Client: My target is a phage tail assembly protein from a Pseudomonadota bacterium.

Target sequence: MFITETPEIEILEDKVRVKLAKPYSYAESGKTKFIDIPYMTTKQYRLLEMNEHSKSGEIEMFMTLTGMSENEIDLLSPADFVGCLGVISGFFLQLQTISQTYYTQSTALFLQRVQESLKA

Starting minibinder: SSIKEEIEDLVEDIESDLKEYKRKVKDAVVEYKDIMSDDDDDDKKRRRFRAYLRVAFRLSKFLKRIIKKVIRLIELLEEL

The predicted pose of the binder on its target:
Amino acid sequence: MFITETPEIEILEDKVRVKLAKPYSYAESGKTKFIDIPYMTTKQYRLLEMNEHSKSGEIEMFMTLTGMSENEIDLLSPADFVGCLGVISGFFLQLQTISQTYYTQSTALFLQRVQESLKA
Amino acid sequence: SSIKEEIEDLVEDIESDLKEYKRKVKDAVVEYKDIMSDDDDDDKKRRRFRAYLRVAFRLSKFLKRIIKKVIRLIELLEEL
């Protein structure tokens, strides 16, 4: 039986920090041990929505949210890459859950009032 | 009967879409949790997250479609 590893993450006020299982070195900047993924801004979300047709959408999204180049992303171990994708996917889950809660509730109330006014 | 009927039909359409949107979001939550808990290899997890992200973007488009229908409903109500 294998224990499935989840990424070691730290939830901070402005970002999620992912501790890398395999640190790497890029462009002589020393060893990178963490990837910081800032919470997504509305601008980033709109840019990602506009580029949804890209076949490499996950890489573009990764670059947009982390500021990393594709060459640097290619240095991540597969496990660390997937761990970061999990964090990024969680951002979208949170957005969709919030949207579903607030938008459907307000719209359902509006529709009820419309239906009541038509019966009057 | 034309404007009121159009409004009633659109209300039913939006209600149906809201139910579907709610179900799709619920399914997406389940899939995300399954991806996180399943012991797939890294390549399979990557493919599942990629597929999940495509669903997330399509959900955004679905919501935009609902919003457009709500805007049209408001326009019809102004004509009533």

Consultant: The structures and binding outcomes here are all predictions, with no measurements behind them.

Client: Would the A56L variant bind less well than the starting design?

Consultant: No, it is predicted to bind better, and becomes the reference. On the binder's second helix, alanine touches only target F92, while leucine also reaches L93. The larger side chain probably fills this hydrophobic patch more fully.

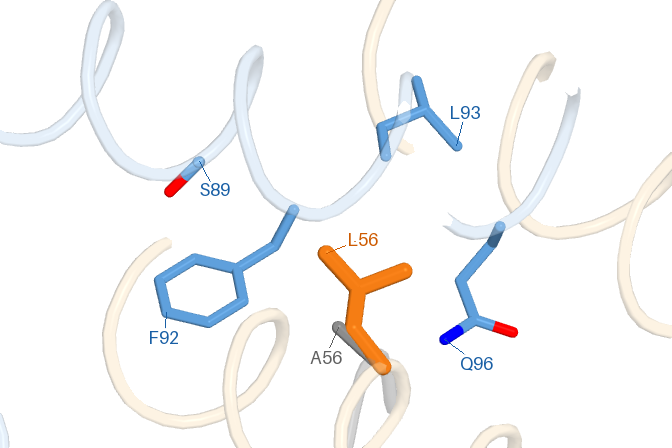
A56L is shown near target F92 and L93, with the old side chain gray, the new one orange and target residues blue. Only one of the repeated predictions is pictured each time, with dashes for its possible hydrogen bonds; the text goes by what most predictions agree on, which may be fewer bonds.

Client: How would you characterise the impact of S60T on the bound state?

Consultant: It is essentially unaltered in the model, so the reference stays. Both side chains hydrogen-bond to target Y45 and Q96, and threonine's added contact with Y45 brings no evident benefit.

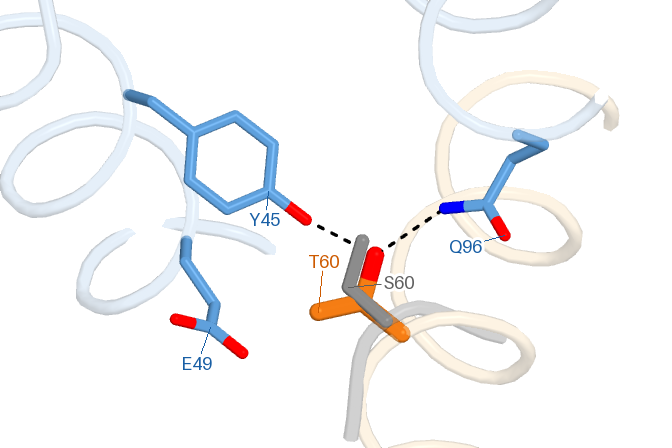
S60T is shown with target Y45, E49 and Q96.

Client: What's the binding outcome of F57K with L59I?

Consultant: A predicted improvement, and both edits enter the reference. Phenylalanine lies against target Y45, L48, E49, E52 and F92. Lysine stays beside E52 and hydrogen-bonds to the target's N51 backbone, while binder position 59 touches target Q96 either way. A positive charge may suit this acidic area, but neither edit can take the credit alone.

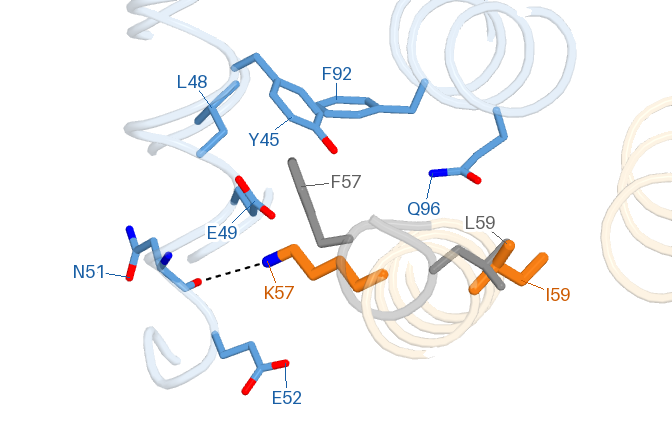
F57K and L59I are shown with target E49, N51, E52 and Q96.

Client: True or false: compared with the reference, R46Y changes binding very little.

Consultant: True, as predicted here, so arginine stays. Tyrosine gives up the salt bridge to target E58, keeps F81 and adds L85, perhaps an even trade.

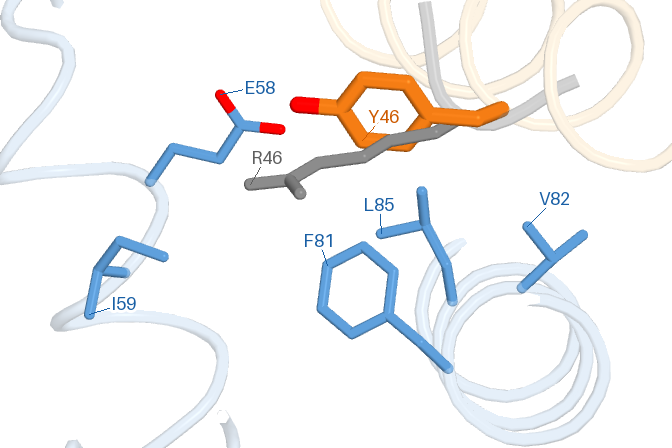
R46Y is shown with target E58, F81 and L85.

Client: Is V25Q something I'd regret ordering, binding-wise?

Consultant: No, predicted binding improves, and this variant becomes the reference. Valine, on the first helix, rests against target Q96, T97 and Q100. Glutamine keeps those contacts and hydrogen-bonds to Q96 and T97. Its amide seems a better match for this polar stretch, even though binder Y21 loses its hydrogen bonds.

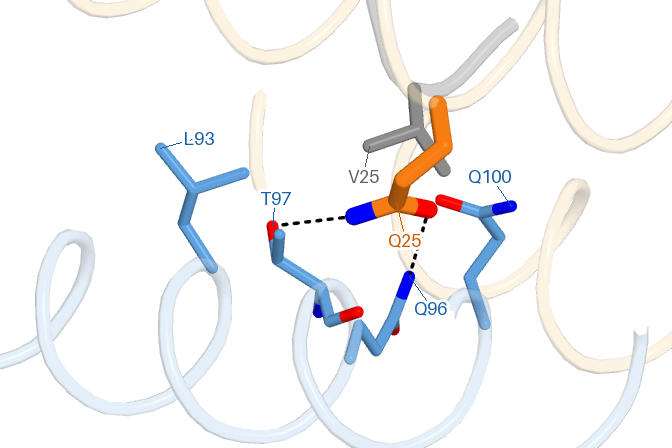
V25Q is shown with target Q96, T97 and Q100.

Client: What does E8V do to the strength of the complex?

Consultant: Nothing notable in the prediction, so it isn't kept. Either side chain only grazes target L118.

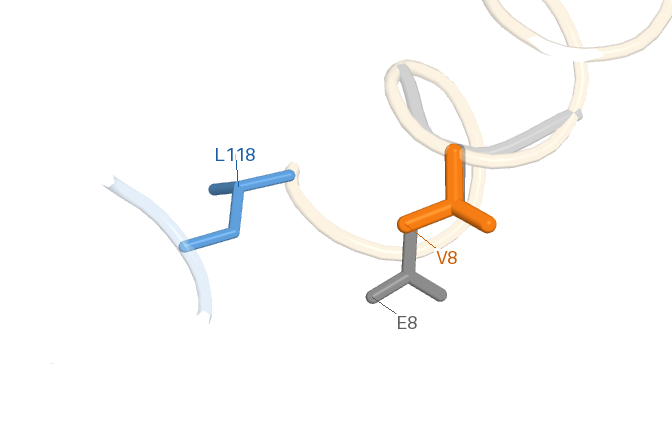
E8V is shown with target L118.

Client: Would the R50S variant bind less well than the reference?

Consultant: Yes, it is expected to bind less well. Arginine extends from the second helix along target H53, S54 and K55 and forms a salt bridge with E58. Serine manages only a hydrogen bond to E58, and binder L53 and R54 lose interactions with target H53. Reach and charge probably both matter, and arginine stays.

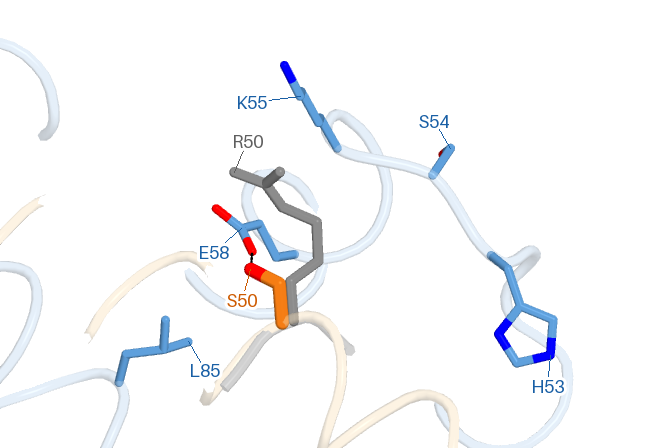
R50S is shown with target H53, S54, K55 and E58.

Client: How would you characterise the impact of A28Y?

Consultant: The modelled bound state is greatly destabilised, so alanine stays. Alanine hardly reaches target L93, and tyrosine only skims L93 and Q96. Binder Q25 loses its hydrogen bond to target Q96, and binder R50 loses target H53 and K55. The bulky ring may shift the fit, though the contacts don't fully explain so large a drop.

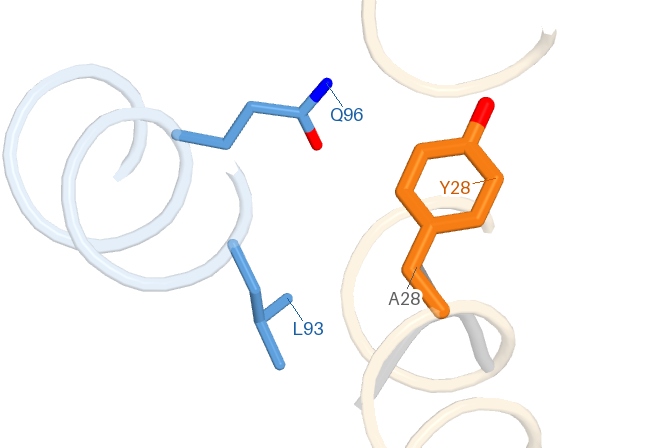
A28Y is shown with target L93 and Q96.

Client: What's the binding outcome of E15K?

Consultant: No meaningful shift is predicted, and the reference stands. Glutamate brushes target L111 and Q115, while lysine hydrogen-bonds to Q115. Such a bond may gain little when water competes for it.

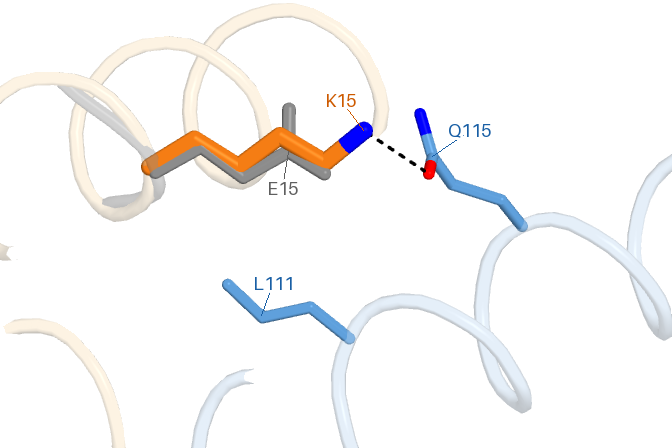
E15K is shown with target L111 and Q115.

Client: True or false: L77Y changes binding very little.

Consultant: True in the model, so leucine stays. Near the end of the second helix, tyrosine preserves the contact with target V114 and adds a hydrogen bond to S117, without apparent gain.

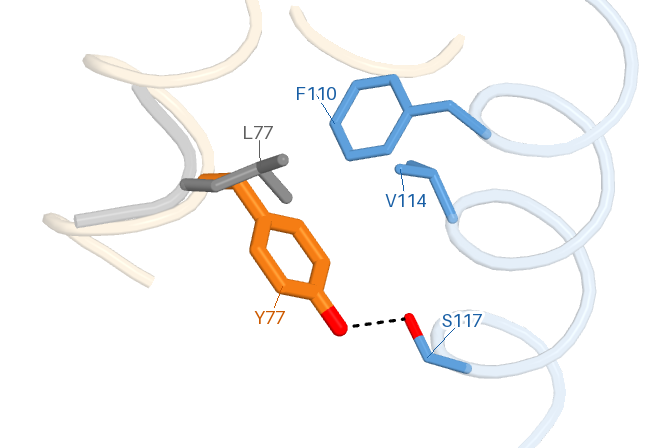
L77Y is shown with target V114 and S117.

Client: Would I regret ordering Y52W?

Consultant: Probably; predicted binding gets worse, so it is dropped. Tryptophan sits more closely against target S89 and L93 than tyrosine does, but binder R50 and L53 lose contact with target H53, and R50 also with target K55. Extra bulk here may disturb the neighbouring fit.

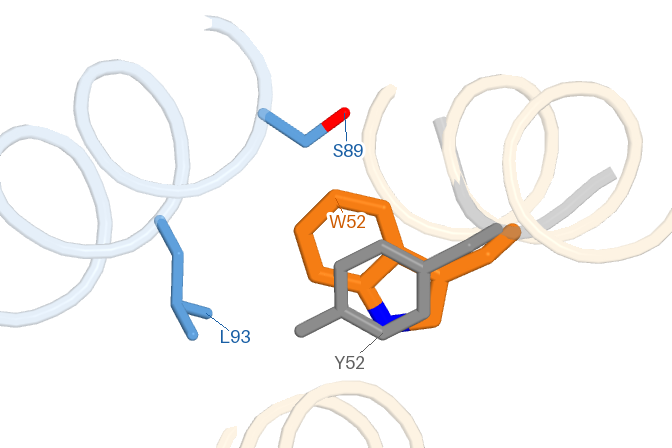
Y52W is shown with target S89 and L93.

Client: What does R54K do to the strength of the complex?

Consultant: Nothing notable is predicted, and arginine stays. Lysine still touches target H53 but lacks arginine's hydrogen bond to its backbone, suggesting that bond is dispensable.

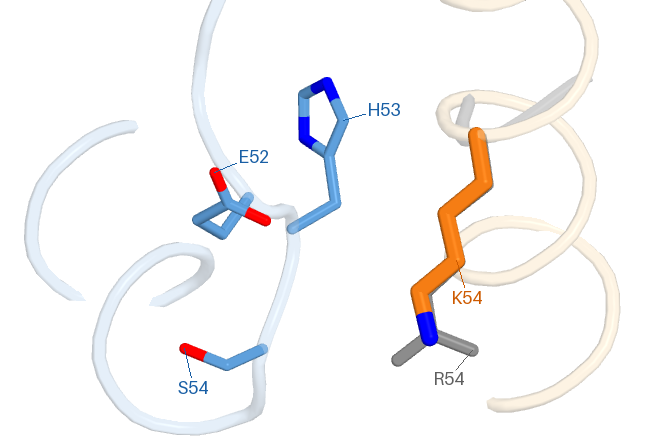
R54K is shown with target E52, H53 and S54.

Client: Would the L77M variant bind less well?

Consultant: No, about as well by prediction, so the reference holds. Methionine meets target V114 as leucine and tyrosine do, so this position seems to accept various sizeable side chains.

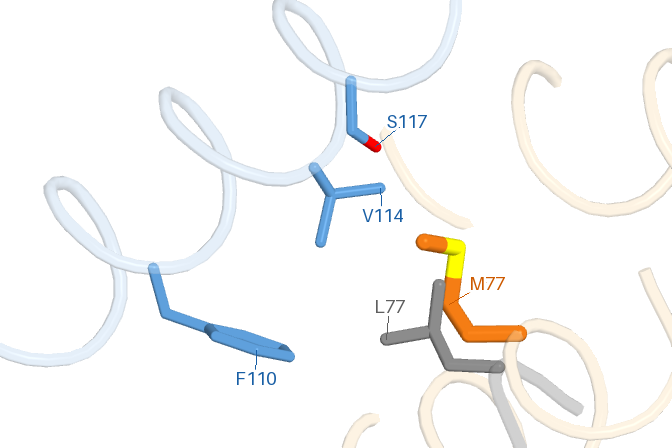
L77M is shown with target F110, V114 and S117.

Client: How does F49R affect the bound state?

Consultant: It is strongly destabilised in the model, so phenylalanine stays. The ring, on the second helix, covers target V82, L85, G86 and S89, whereas arginine retains only V82 and L85. Glycine leaves room on a helix for a flat ring, and a flexible, charged replacement probably suits this largely nonpolar surface poorly.

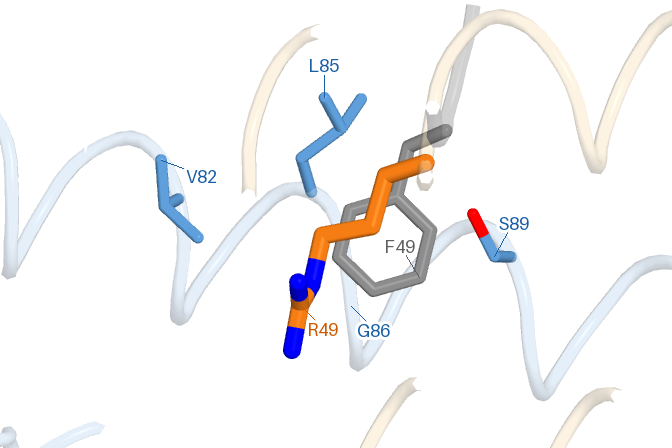
F49R is shown with target V82, L85, G86 and S89.

Client: What's the binding outcome of L56H?

Consultant: No meaningful computed shift, and leucine stays. Histidine keeps target F92 and Q96, loses L93, and hydrogen-bonds to Y45 and the F92 backbone, while binder Q25 and K57 each lose a hydrogen bond. Filling the space left by alanine may matter more than being strictly hydrophobic.

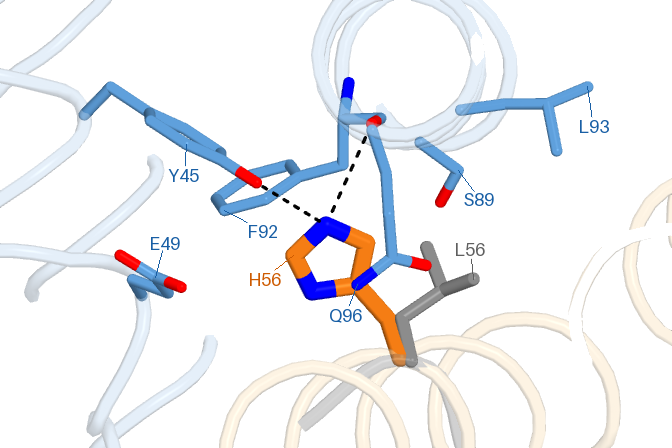
L56H is shown with target Y45, F92, L93 and Q96.

Client: True or false: K57L with L80M changes binding very little.

Consultant: False; predicted binding deteriorates, and neither is kept. In the current reference, binder K57 hydrogen-bonds to the backbone of target M50 and N51 and forms a salt bridge with E52. Leucine merely leans on target E49 and E52. At the binder's tip, methionine makes fuller contact with target L118. The lost polar bonds are a plausible cause, but the edits aren't separated.

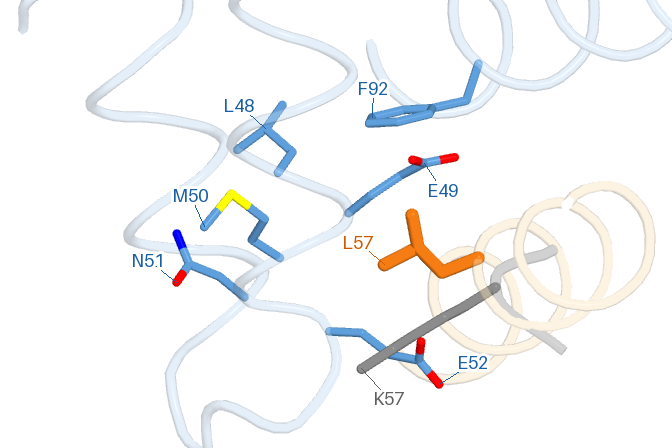
K57L is shown with target E49, M50, N51 and E52.

Client: Is I14E an edit I'd regret?

Consultant: Not really; expected binding is unchanged, though isoleucine stays. Both side chains touch target L111 from the first helix, so that contact apparently tolerates a charge.

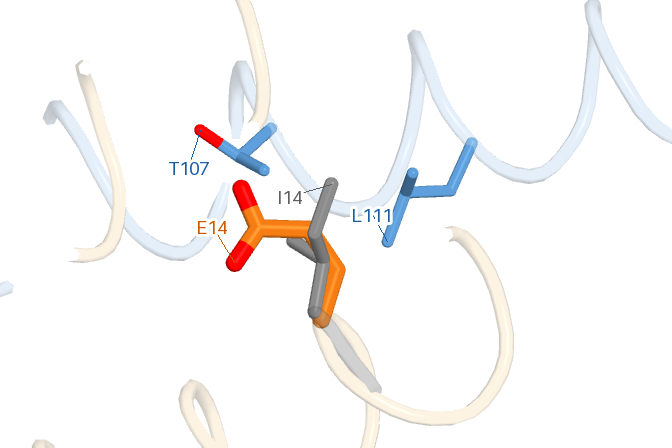
I14E is shown with target T107 and L111.

Client: What does L18F do to the strength of the complex?

Consultant: Nothing notable in the model, so it isn't carried forward. Phenylalanine keeps leucine's contacts with target Y103 and T107 and adds T104, but leucine seems sufficient.

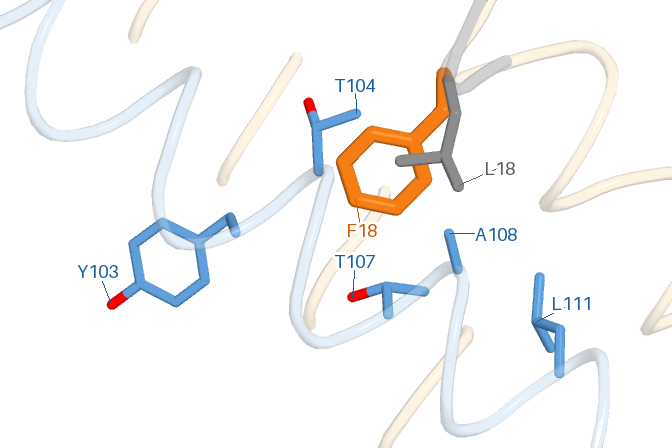
L18F is shown with target Y103, T104 and T107.

Client: Would a variant with Q25A and K45Y bind less well than the reference?

Consultant: Yes, far less well according to the prediction. Alanine loses glutamine's hydrogen bonds and contacts with target Q96 and T97, keeping only Q100. Binder position 45 touches target V82 either way, while binder V29 and R50 lose contacts. Given the V25Q result, losing the amide is a likely contributor, but K45Y may share the blame.

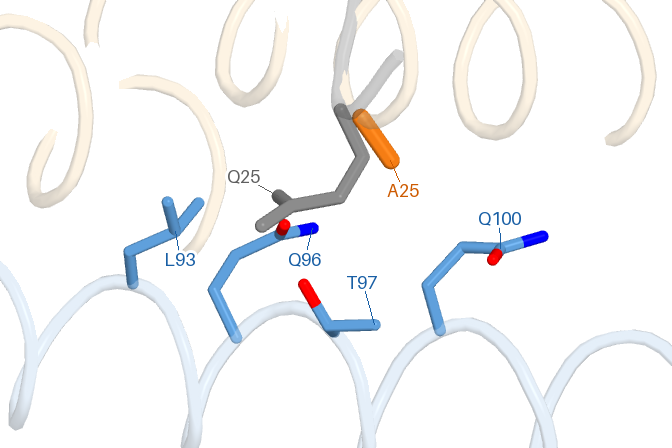
Q25A is shown with target Q96, T97 and Q100.

Client: Which design comes out best overall?

Consultant: The one carrying V25Q, A56L, F57K and L59I. It is predicted to bind far better than the start, with a confidently modelled interface.

Final sequence: SSIKEEIEDLVEDIESDLKEYKRKQKDAVVEYKDIMSDDDDDDKKRRRFRAYLRVLKRISKFLKRIIKKVIRLIELLEEL

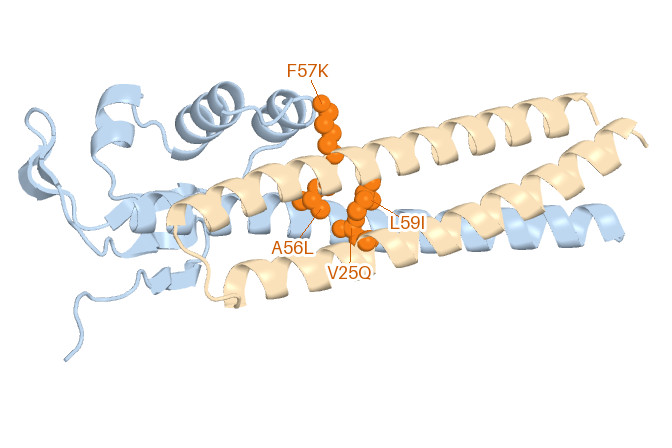
The final complex is shown with the target pale blue, the binder pale orange and the side chains that differ from the start as orange spheres.

Client: So what does this target want from a binder?

Consultant: The predictions favor matching each patch's chemistry. On the nonpolar surface, that means binder F49 over target V82, L85 and G86, and something larger than alanine, such as leucine or histidine, at position 56 against target F92. For the polar patches, they favor glutamine at 25, bonding to target Q96 and T97, and arginine at 50, spanning the target's H53 loop and E58. Lysine at 57 near target E52 also looks useful, though that evidence comes only from paired edits.

They disfavor arginine at 49, a short side chain at 50 and probably at 25, and added bulk at 28 or 52. The edits at binder positions 8, 14, 15, 18, 46, 54, 60 and 77 make little predicted difference, even when they add a contact. Other modelled contacts, such as binder Y32 against target G90 and L93, or binder V70, L73 and I74 against target F110, are never edited, so their importance remains open.